The binder covers a patch of the small subunit ribosomal protein S12e from Nematocida, made up of two helices and the loops beside them. The surface mixes exposed hydrophobic side chains with charged ones, and the design lying across it is a helical minibinder of 71 residues.

The target sequence is: MEHVAQQGEKTMTDMEAFSEMCLASIKAGGLIKGFRQVTKSIISRRAKLIILSTAINQKDMTAVIEGLTTQYGVPVAKVGTHEDIAELVRICKKDETGKTIKKAKCAVASIEDFGESSEGKKQIFAQIGL

The starting binder is: SDEEFGRAFMDALDNFESLAEFLGGRESPDEFRREVERYVDEHVTDPEDRRLARAVLEQLEARLRERERRQ

Predicted complex (target, then binder):
């Protein structure tokens, strides 16, 4: 059977969905980035969703974030690379010559306010079982 | 010294790579916890920084203990 299980045909890549969700959050002033600020977001109970890079081969950082998210009941969505997260949170500035700021290391972000609802948010929530 | 150690820990909170290296130099989870807690109690005045340091410390202490078991 072909049919409704093709809900994945809705039709955004994961990165497009994340980008739409993060943009809405940015517009609402609710997107937090960086290990220090994300940790504060979690322990202050402002965090509603953590975006965490799966490309990070840092078990300590992943374990700290996952331990804190478990302790505080915050869901986690994972993204493939830290460059992807840096693009999602809009810290990869490019000047007119296409020069990229590559020093930005963004392995983790927190959404404190999702802003306006979006199809991207719905897709991500479905993927992580929310 | 305890002061130098605690300051290094707080500085490492801004950079995950630095934090990983910081942990690699520690031998005892109990000493690690006590040194950081002492520094935070004596030198960190921002309430959010204090909560942050303690929350991260608890998670890192557990990881240091796991590393000890694996040698």
């Amino acid at each position: 059977m072909e049919h409704v299980a093709q809900q994945g045909e809705k039709t955004m890549t994961d990165m497009e969905a994340f980008s739409e969700m993060c943009l809405a959050s940015i517009k609402a002033g609710g997107l937090i980035k960086g290990f220090r600020q994300v940790t504060k977001s979690i322990i202050s109970r402002r965090a509603k969703l953590i975006i965490l890079s799966t490309a990070i081969n840092q078990k300590d950082m992943t374990a700290v974030i996952e331990g804190l998210t478990t302790q505080y009941g915050v869901p986690v969505a994972k993204v493939g690379t830290h460059e992807d997260i840096a693009e999602l949170v809009r810290i990869c500035k490019k000047d007119e010559t296409g020069k990229t700021i590559k020093k930005a290391k963004c392995a983790v972000a927190s959404i404190e306010d999702f802003g306006e609802s979006s199809e991207g948010k719905k897709q991500i929530f479905a993927q992580i079982g929310l | 010294s305890d002061e130098e150690f605690g300051r290094a820990f707080m500085d490492a909170l801004d950079n995950f790579e630095s934090l990983a290296e910081f942990l690699g130099g520690r031998e005892s989870p109990d000493e690690f916890r006590r040194e950081v807690e002492r520094y935070v109690d004596e030198h960190v005045t921002d309430p959010e920084d204090r909560r942050l340091a303690r929350a991260v410390l608890e998670q890192l202490e557990a990881r240091l203990r796991e590393r000890e078991r694996r040698q």

All the structures here are computer predictions, and every outcome is calculated from the modelled interface rather than measured.

At the start, the binder's fourth helix runs over the target's Phe35, Thr39, Ile43, Val64 and Leu68. Binder Asp14 and Asp49 pair with target Arg36, while binder Arg63 and Arg67 pair with target Asp60. Each round makes swaps in the binder and is compared with the parent sequence, the best design up to that point.

The first round changes Leu13 to Met, Leu19 to Ile and Gln59 to Val, and the binder is predicted to end up binding worse. In the parent, Leu19 rests on target Phe35, and Gln59 lies along target Val64, Gly67 and Leu68. Branched Ile and Val may fit these helical sites poorly, but the variant has no reliable placement on the target from which to judge.

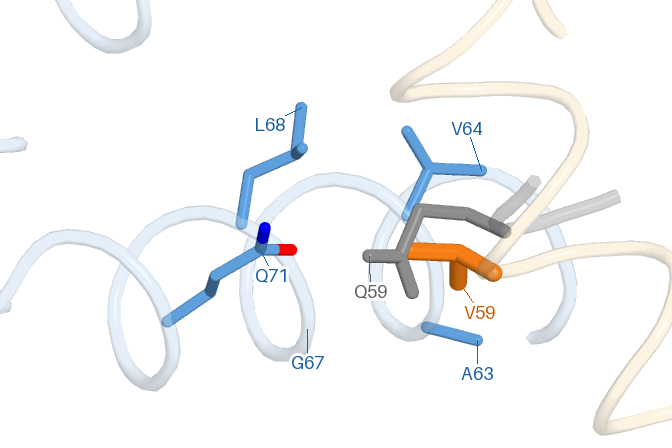
Gln59 to Val near target Val64, Gly67 and Leu68, with the old side chain in gray, the new one in orange and target residues in blue. The close-ups each come from a single predicted structure, whose polar contacts are dashed; the text goes by what most predictions agree on, which may be fewer bonds.

Next come Asp14 to Leu and Leu19 to Tyr, and predicted affinity is reduced. Leucine cannot keep Asp14's salt bridge to target Arg36, and tyrosine puts a larger ring where Leu19 meets target Phe35. Either could matter, and again the binding geometry is uncertain.

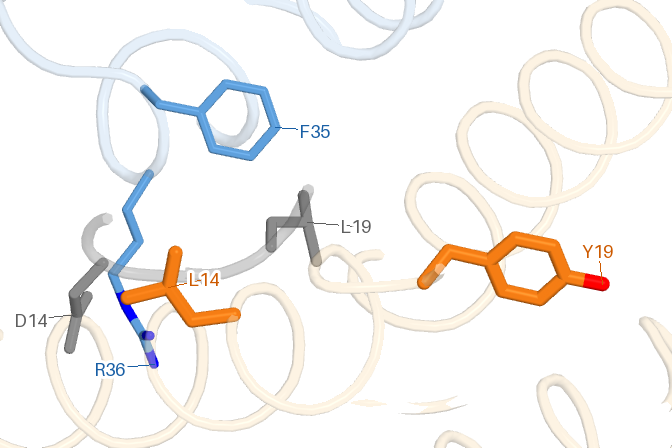
Asp14 to Leu and Leu19 to Tyr beside target Phe35 and Arg36, with the variant laid onto the parent's pose.

With Asn15 to Asp and Ala20 to Asp, the binder is expected to bind more tightly. The contacts do not explain this: position 15 has no consistent partner before or after, and Asp20 brings a negative charge near target Asp60, which Ala20 only grazed. Both swaps enter the parent sequence.

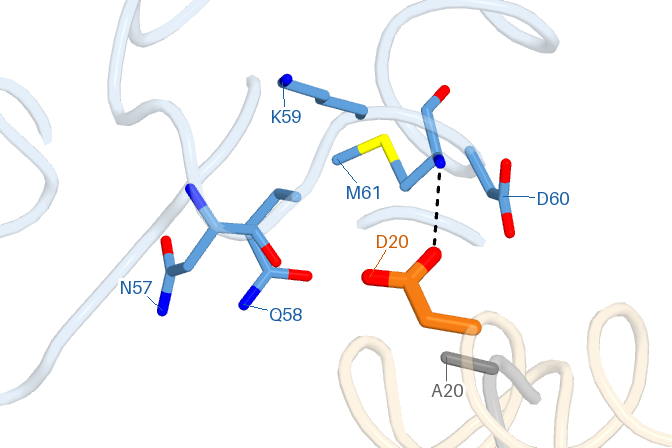
Ala20 to Asp beside the target stretch from Asn57 to Met61.

As for Phe16 to Asp, Gly24 to Gln and Leu52 to Ile, the modelled binder ends up binding far better. Phe16 lay against target Gln58, Met61 and Ala107, whereas Asp16 hydrogen-bonds to the backbone of target Phe35 and Ala107. Binder Asp20 also gains bonds to the backbone of target Lys59 and Asp60. Carboxylates are good partners for exposed backbone NH groups, and removing the ring may let this region settle closer.

Gln24 makes no lasting contact. Ile52 keeps target Thr39 and Lys40 but leaves Arg36, and binder Asp49 loses its salt bridge to Lys40. All three swaps carry forward, with the credit undivided.

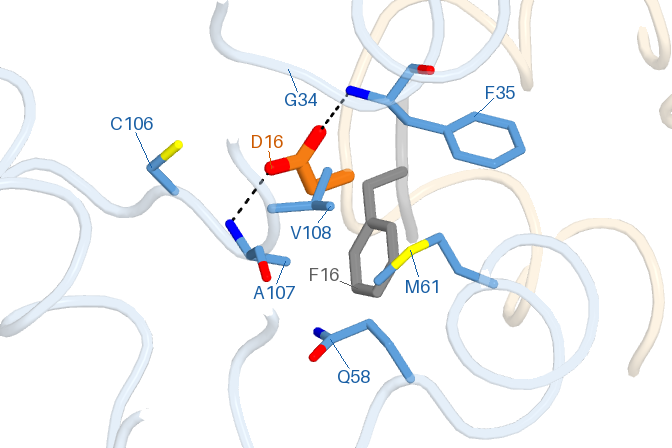
Phe16 to Asp among target Phe35, Gln58, Met61 and Ala107.

After Leu13 to Ile and Asp16 to Ile, computed affinity is sharply reduced. Ile13 adds target Arg36 to its contact with Phe35. Ile16 touches target Met61 and Ala107 but cannot make the aspartate's hydrogen bonds, and binder Asp20 loses a bond to the Met61 backbone. A branched group at 16 may disturb the neighbouring fit, though Ile13 could also be responsible.

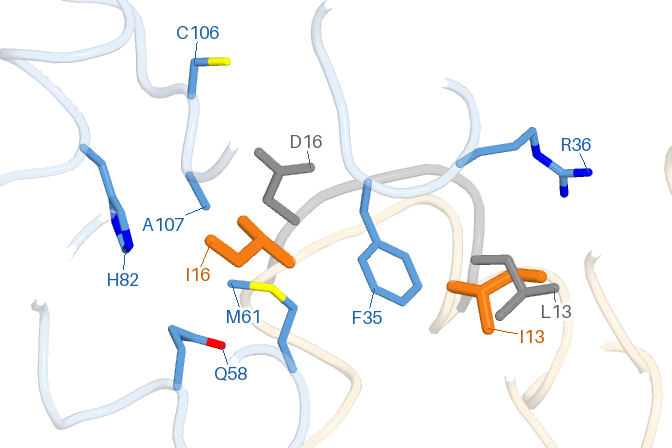
Asp16 to Ile and Leu13 to Ile near target Phe35, Arg36, Met61 and Ala107.

With Asp20 to Tyr alone, the binder is expected to bind less tightly. Asp20 bonds to the backbone of target Lys59, Asp60 and Met61, at the start of a helix, where free NH groups welcome a negative charge. Tyr20 instead lies against target Asn57 and Gln58, hydrogen-bonding to Asn57, and binder Leu23 loses touch with Asp60. Capping that helix seems to be worth more than escaping the nearby like charge.

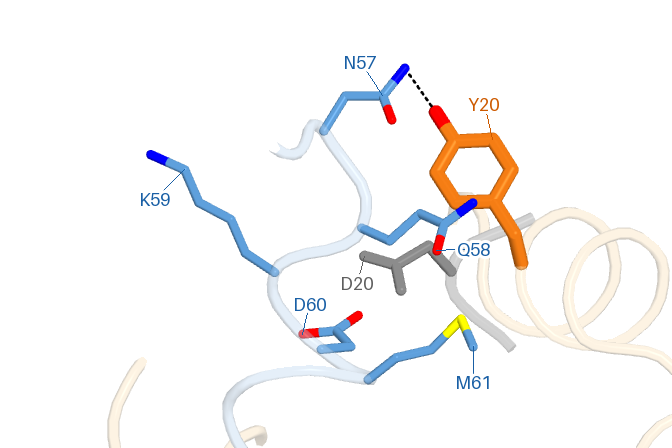
Asp20 to Tyr alongside target Asn57, Gln58, Lys59, Asp60 and Met61.

The next round combines Leu19 to Arg, Glu48 to Arg, Arg51 to Phe and Arg63 to Ala, and predicted binding ends up far worse. No dependable model of the complex emerges. Judging from the parent, Arg19 would push a charge against the target's hydrophobic Phe35 and Met61, and Arg48 would face the like-charged target Lys40. Both are plausible liabilities, but neither is tested alone.

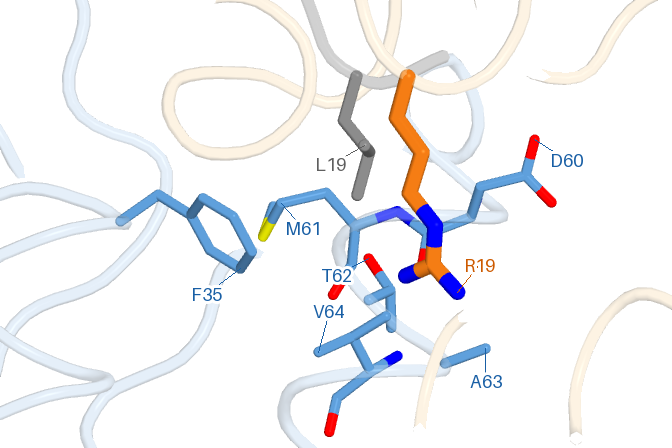
Leu19 to Arg near target Phe35, Met61 and Val64, with the variant superimposed on the parent's pose.

Asp16 to Gly leaves predicted affinity essentially unchanged. The hydrogen bonds to target Phe35 and Ala107 vanish, and glycine only brushes Phe35 and Met61. Those bonds are therefore dispensable in the model, or offset by glycine's freedom in a loop. The earlier gain may owe more to removing Phe16 than to adding aspartate. The parent keeps Asp16.

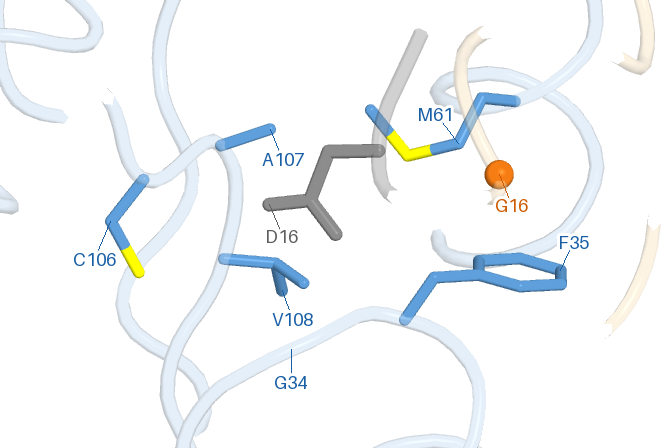
Asp16 to Gly beside target Phe35, Met61 and Ala107.

With Arg63 to Ile, the binder is expected to bind more tightly. The arginine touched target Ala63 and formed a salt bridge with Asp60, and isoleucine keeps only the Ala63 contact. An exposed salt bridge often contributes little, and binder Arg67 still pairs with Asp60, so a compact hydrophobe may simply suit this spot better. Ile63 joins the parent sequence.

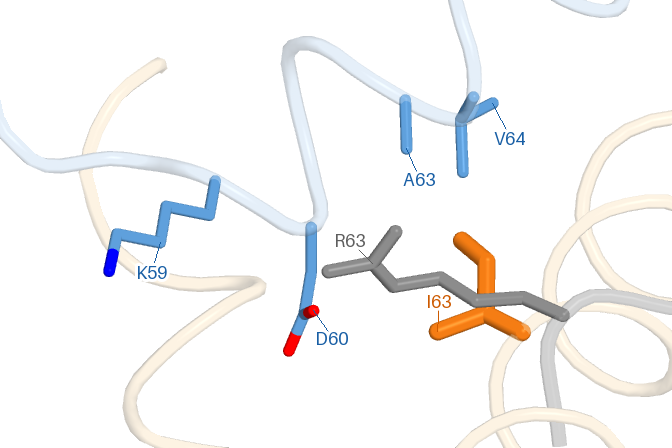
Arg63 to Ile opposite target Asp60, Ala63 and Val64.

For Asp16 to Phe, Asp20 to Glu and Ile52 to Phe, the prediction is much worse binding. Phe16 spreads over target Phe35, Met61, Ala107 and Val108, and Phe52 adds Arg36. However, the longer Glu20 bonds to the backbone only at target Met61, and binder Leu13 loses a main-chain hydrogen bond to Arg36. The added bulk appears to come at the expense of a close polar fit.

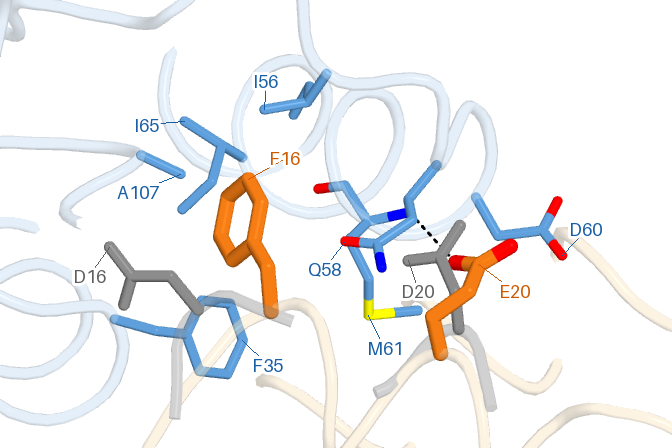
Asp16 to Phe and Asp20 to Glu among target Phe35, Gln58, Asp60, Met61 and Ala107.

Modelled affinity after Asp16 to His, Glu48 to Asp, Ala55 to Met and Arg67 to Leu is greatly reduced. The variant cannot be placed with confidence, so the cause is open. The swaps remove Arg67's charge from beside target Asp60, shorten the side chain facing target Lys40, and add bulk both at 16 and where Ala55 meets target Ile43.

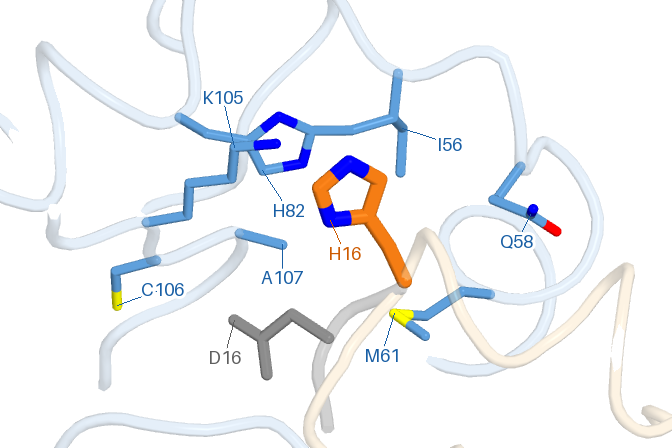
Asp16 to His near target Gln58, Met61, Cys106 and Ala107.

With Arg51 to Glu, the binder is expected to bind about as tightly as before. Arginine skims target Ile43 and glutamate sits more fully against it, but neither forms a salt bridge with the target, which probably explains the indifference to charge. The parent is retained.

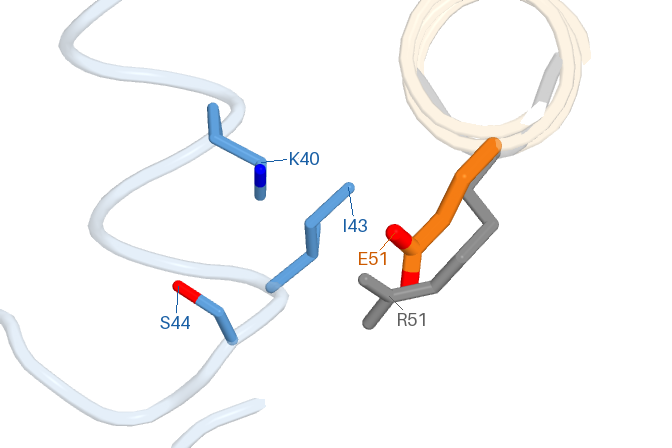
Arg51 to Glu near target Lys40, Ile43 and Ser44.

As for Glu48 to Leu and Arg67 to Tyr, the binder ends up binding far worse in the prediction. Leu48 still touches target Lys40 but offers it no opposite charge. Tyr67 finds no stable partner, so the remaining salt bridge to target Asp60 is gone, and binder Ala55 slips off Ile43. Charge pairing probably matters at one or both ends of this helix.

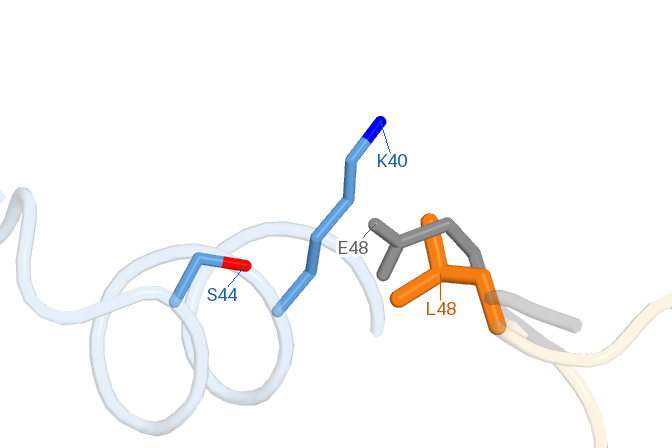
Glu48 to Leu beside target Lys40 and Ser44.

Following Asp16 to Met, Leu19 to Phe and Asp49 to Lys, predicted affinity falls steeply. Phe19 reaches more of the target, adding Asp60 and Val64, while Met16 trades the backbone bonds for contact with target Cys106. The clearest chemical cost is at 49, where a salt bridge to target Arg36 becomes a meeting of positive charges, although the larger side chains may contribute.

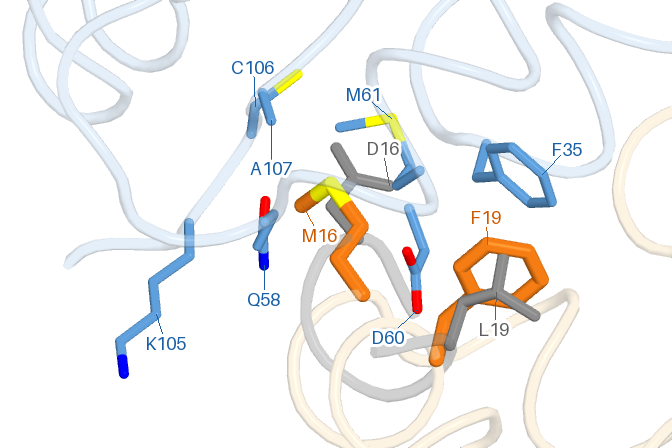
Asp16 to Met and Leu19 to Phe near target Phe35, Asp60, Met61 and Cys106.

With Asp16 to Phe, Asp20 to Ala, Arg51 to Glu and Ile63 to Arg, the binder is expected to bind much less tightly. Three of these restore starting residues. Phe16 again lies among target hydrophobes and Arg63 regains its bridge to target Asp60, but Ala20 only touches Gln58 and cannot cap the helix. Since Glu51 was neutral alone, the reversions are the likelier cause.

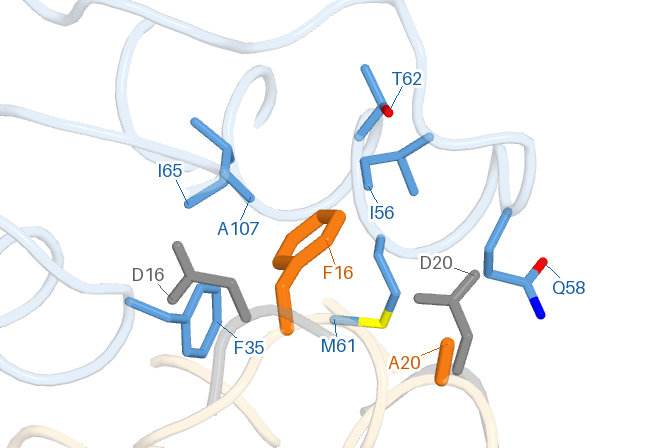
Asp16 to Phe and Asp20 to Ala near target Phe35, Ile56, Gln58, Met61 and Ala107.

Then come Ala55 to Thr, Val56 to Ala and Glu58 to Pro, and computed binding ends up far worse, with no trustworthy arrangement of the two chains. Val56 covers target Phe35 and Val64 in the parent, and alanine would cover less. Thr55 might crowd target Ile43, while proline at 58 is likely to distort the binder's main contact helix.

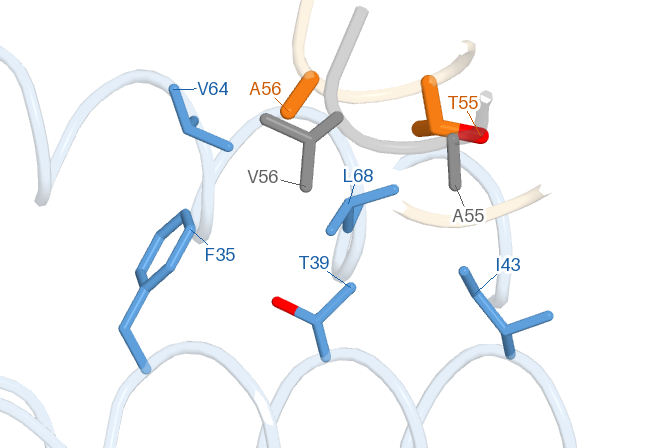
Ala55 to Thr and Val56 to Ala facing target Phe35, Thr39, Ile43, Val64 and Leu68.

After Leu13 to Ile, Asp15 to Asn, Gln59 to His and Arg67 to Gln, expected affinity is much reduced. His59 preserves the glutamine's contacts, including a hydrogen bond to target Gln71, and position 15 stays marginal. The losses lie elsewhere: Gln67 gives up the bridge to target Asp60, Ile13 lacks the main-chain bond to Arg36, and binder Asp16 comes away from Ala107. Their shares cannot be separated.

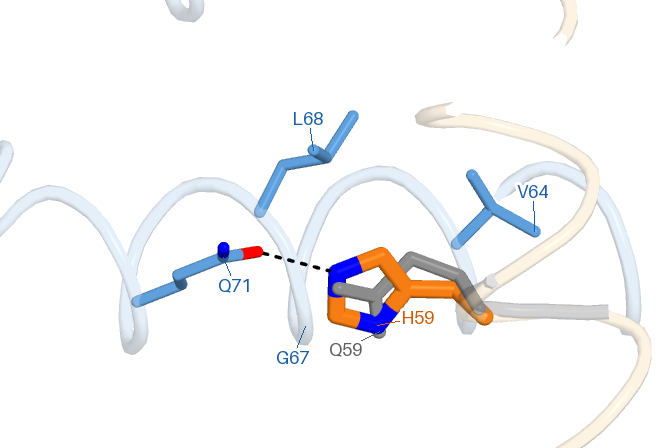
Gln59 to His against target Val64, Gly67, Leu68 and Gln71.

With Ser1 to Gly, Ser18 to Gly, Val40 to Ile and Arg51 to Glu, the binder is expected to bind more tightly. Only Glu51 makes steady contact with the target, at Ile43, and by itself it made little difference. Binder Leu19 shifts from target Met61 to Val64, which Ile63 now also reaches. A subtle reseating of the helices is possible, but the contacts do not identify its cause. All four swaps are kept.

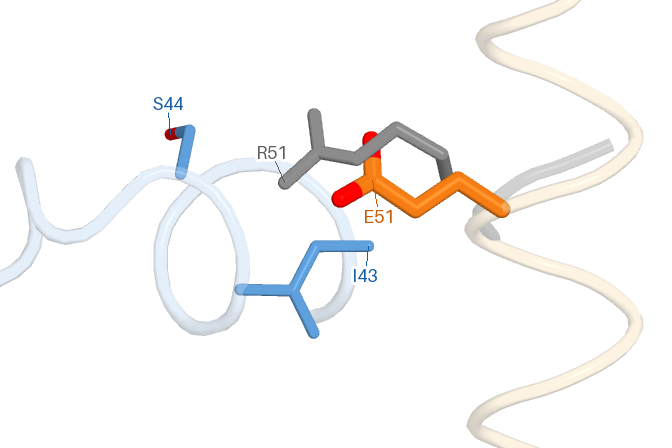
Arg51 to Glu next to target Ile43 and Ser44.

This design is the best of the run, and is predicted to bind far better than the starting one, with a confidently modelled interface.

Its sequence is: GDEEFGRAFMDALDDDEGLDEFLQGRESPDEFRREVERYIDEHVTDPEDREIARAVLEQLEAILRERERRQ

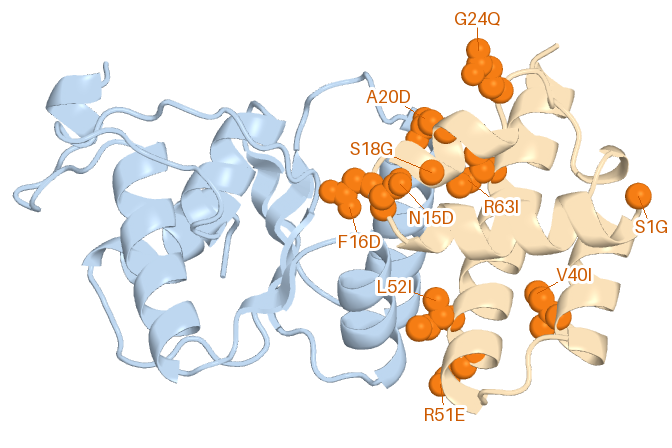
The whole final complex, with the target in pale blue, the binder in pale orange and side chains that differ from the start as orange spheres.

The predictions favor a hydrophobic centre of moderate-sized side chains. Binder Leu19, Val56, Leu60 and Ile63 cover target Phe35 and Val64 between them, Ile52 meets Thr39 and Lys40, and Ala55 meets Ile43. Binder Gln59 lies across target Leu68 and bonds to Gln71.

Around that centre, they favor aspartate at binder position 20 to cap the target helix at Lys59 to Met61, and something small, Asp or Gly, at 16. These two preferences and Ile over Arg at 63 have support from single swaps, as does the tolerance of either charge at 51. Combined swaps also argue for keeping binder Asp14 and Asp49 against target Arg36, Glu48 against Lys40, and Arg67 against Asp60.

The changes to avoid, on the same computed evidence, are bulk at 16 or 20, replacing Leu19, positive charges facing target Arg36 or Lys40, and proline within the contact helix. On this surface, the models favor a close fit to the target's backbone and charges over extra contact from larger side chains.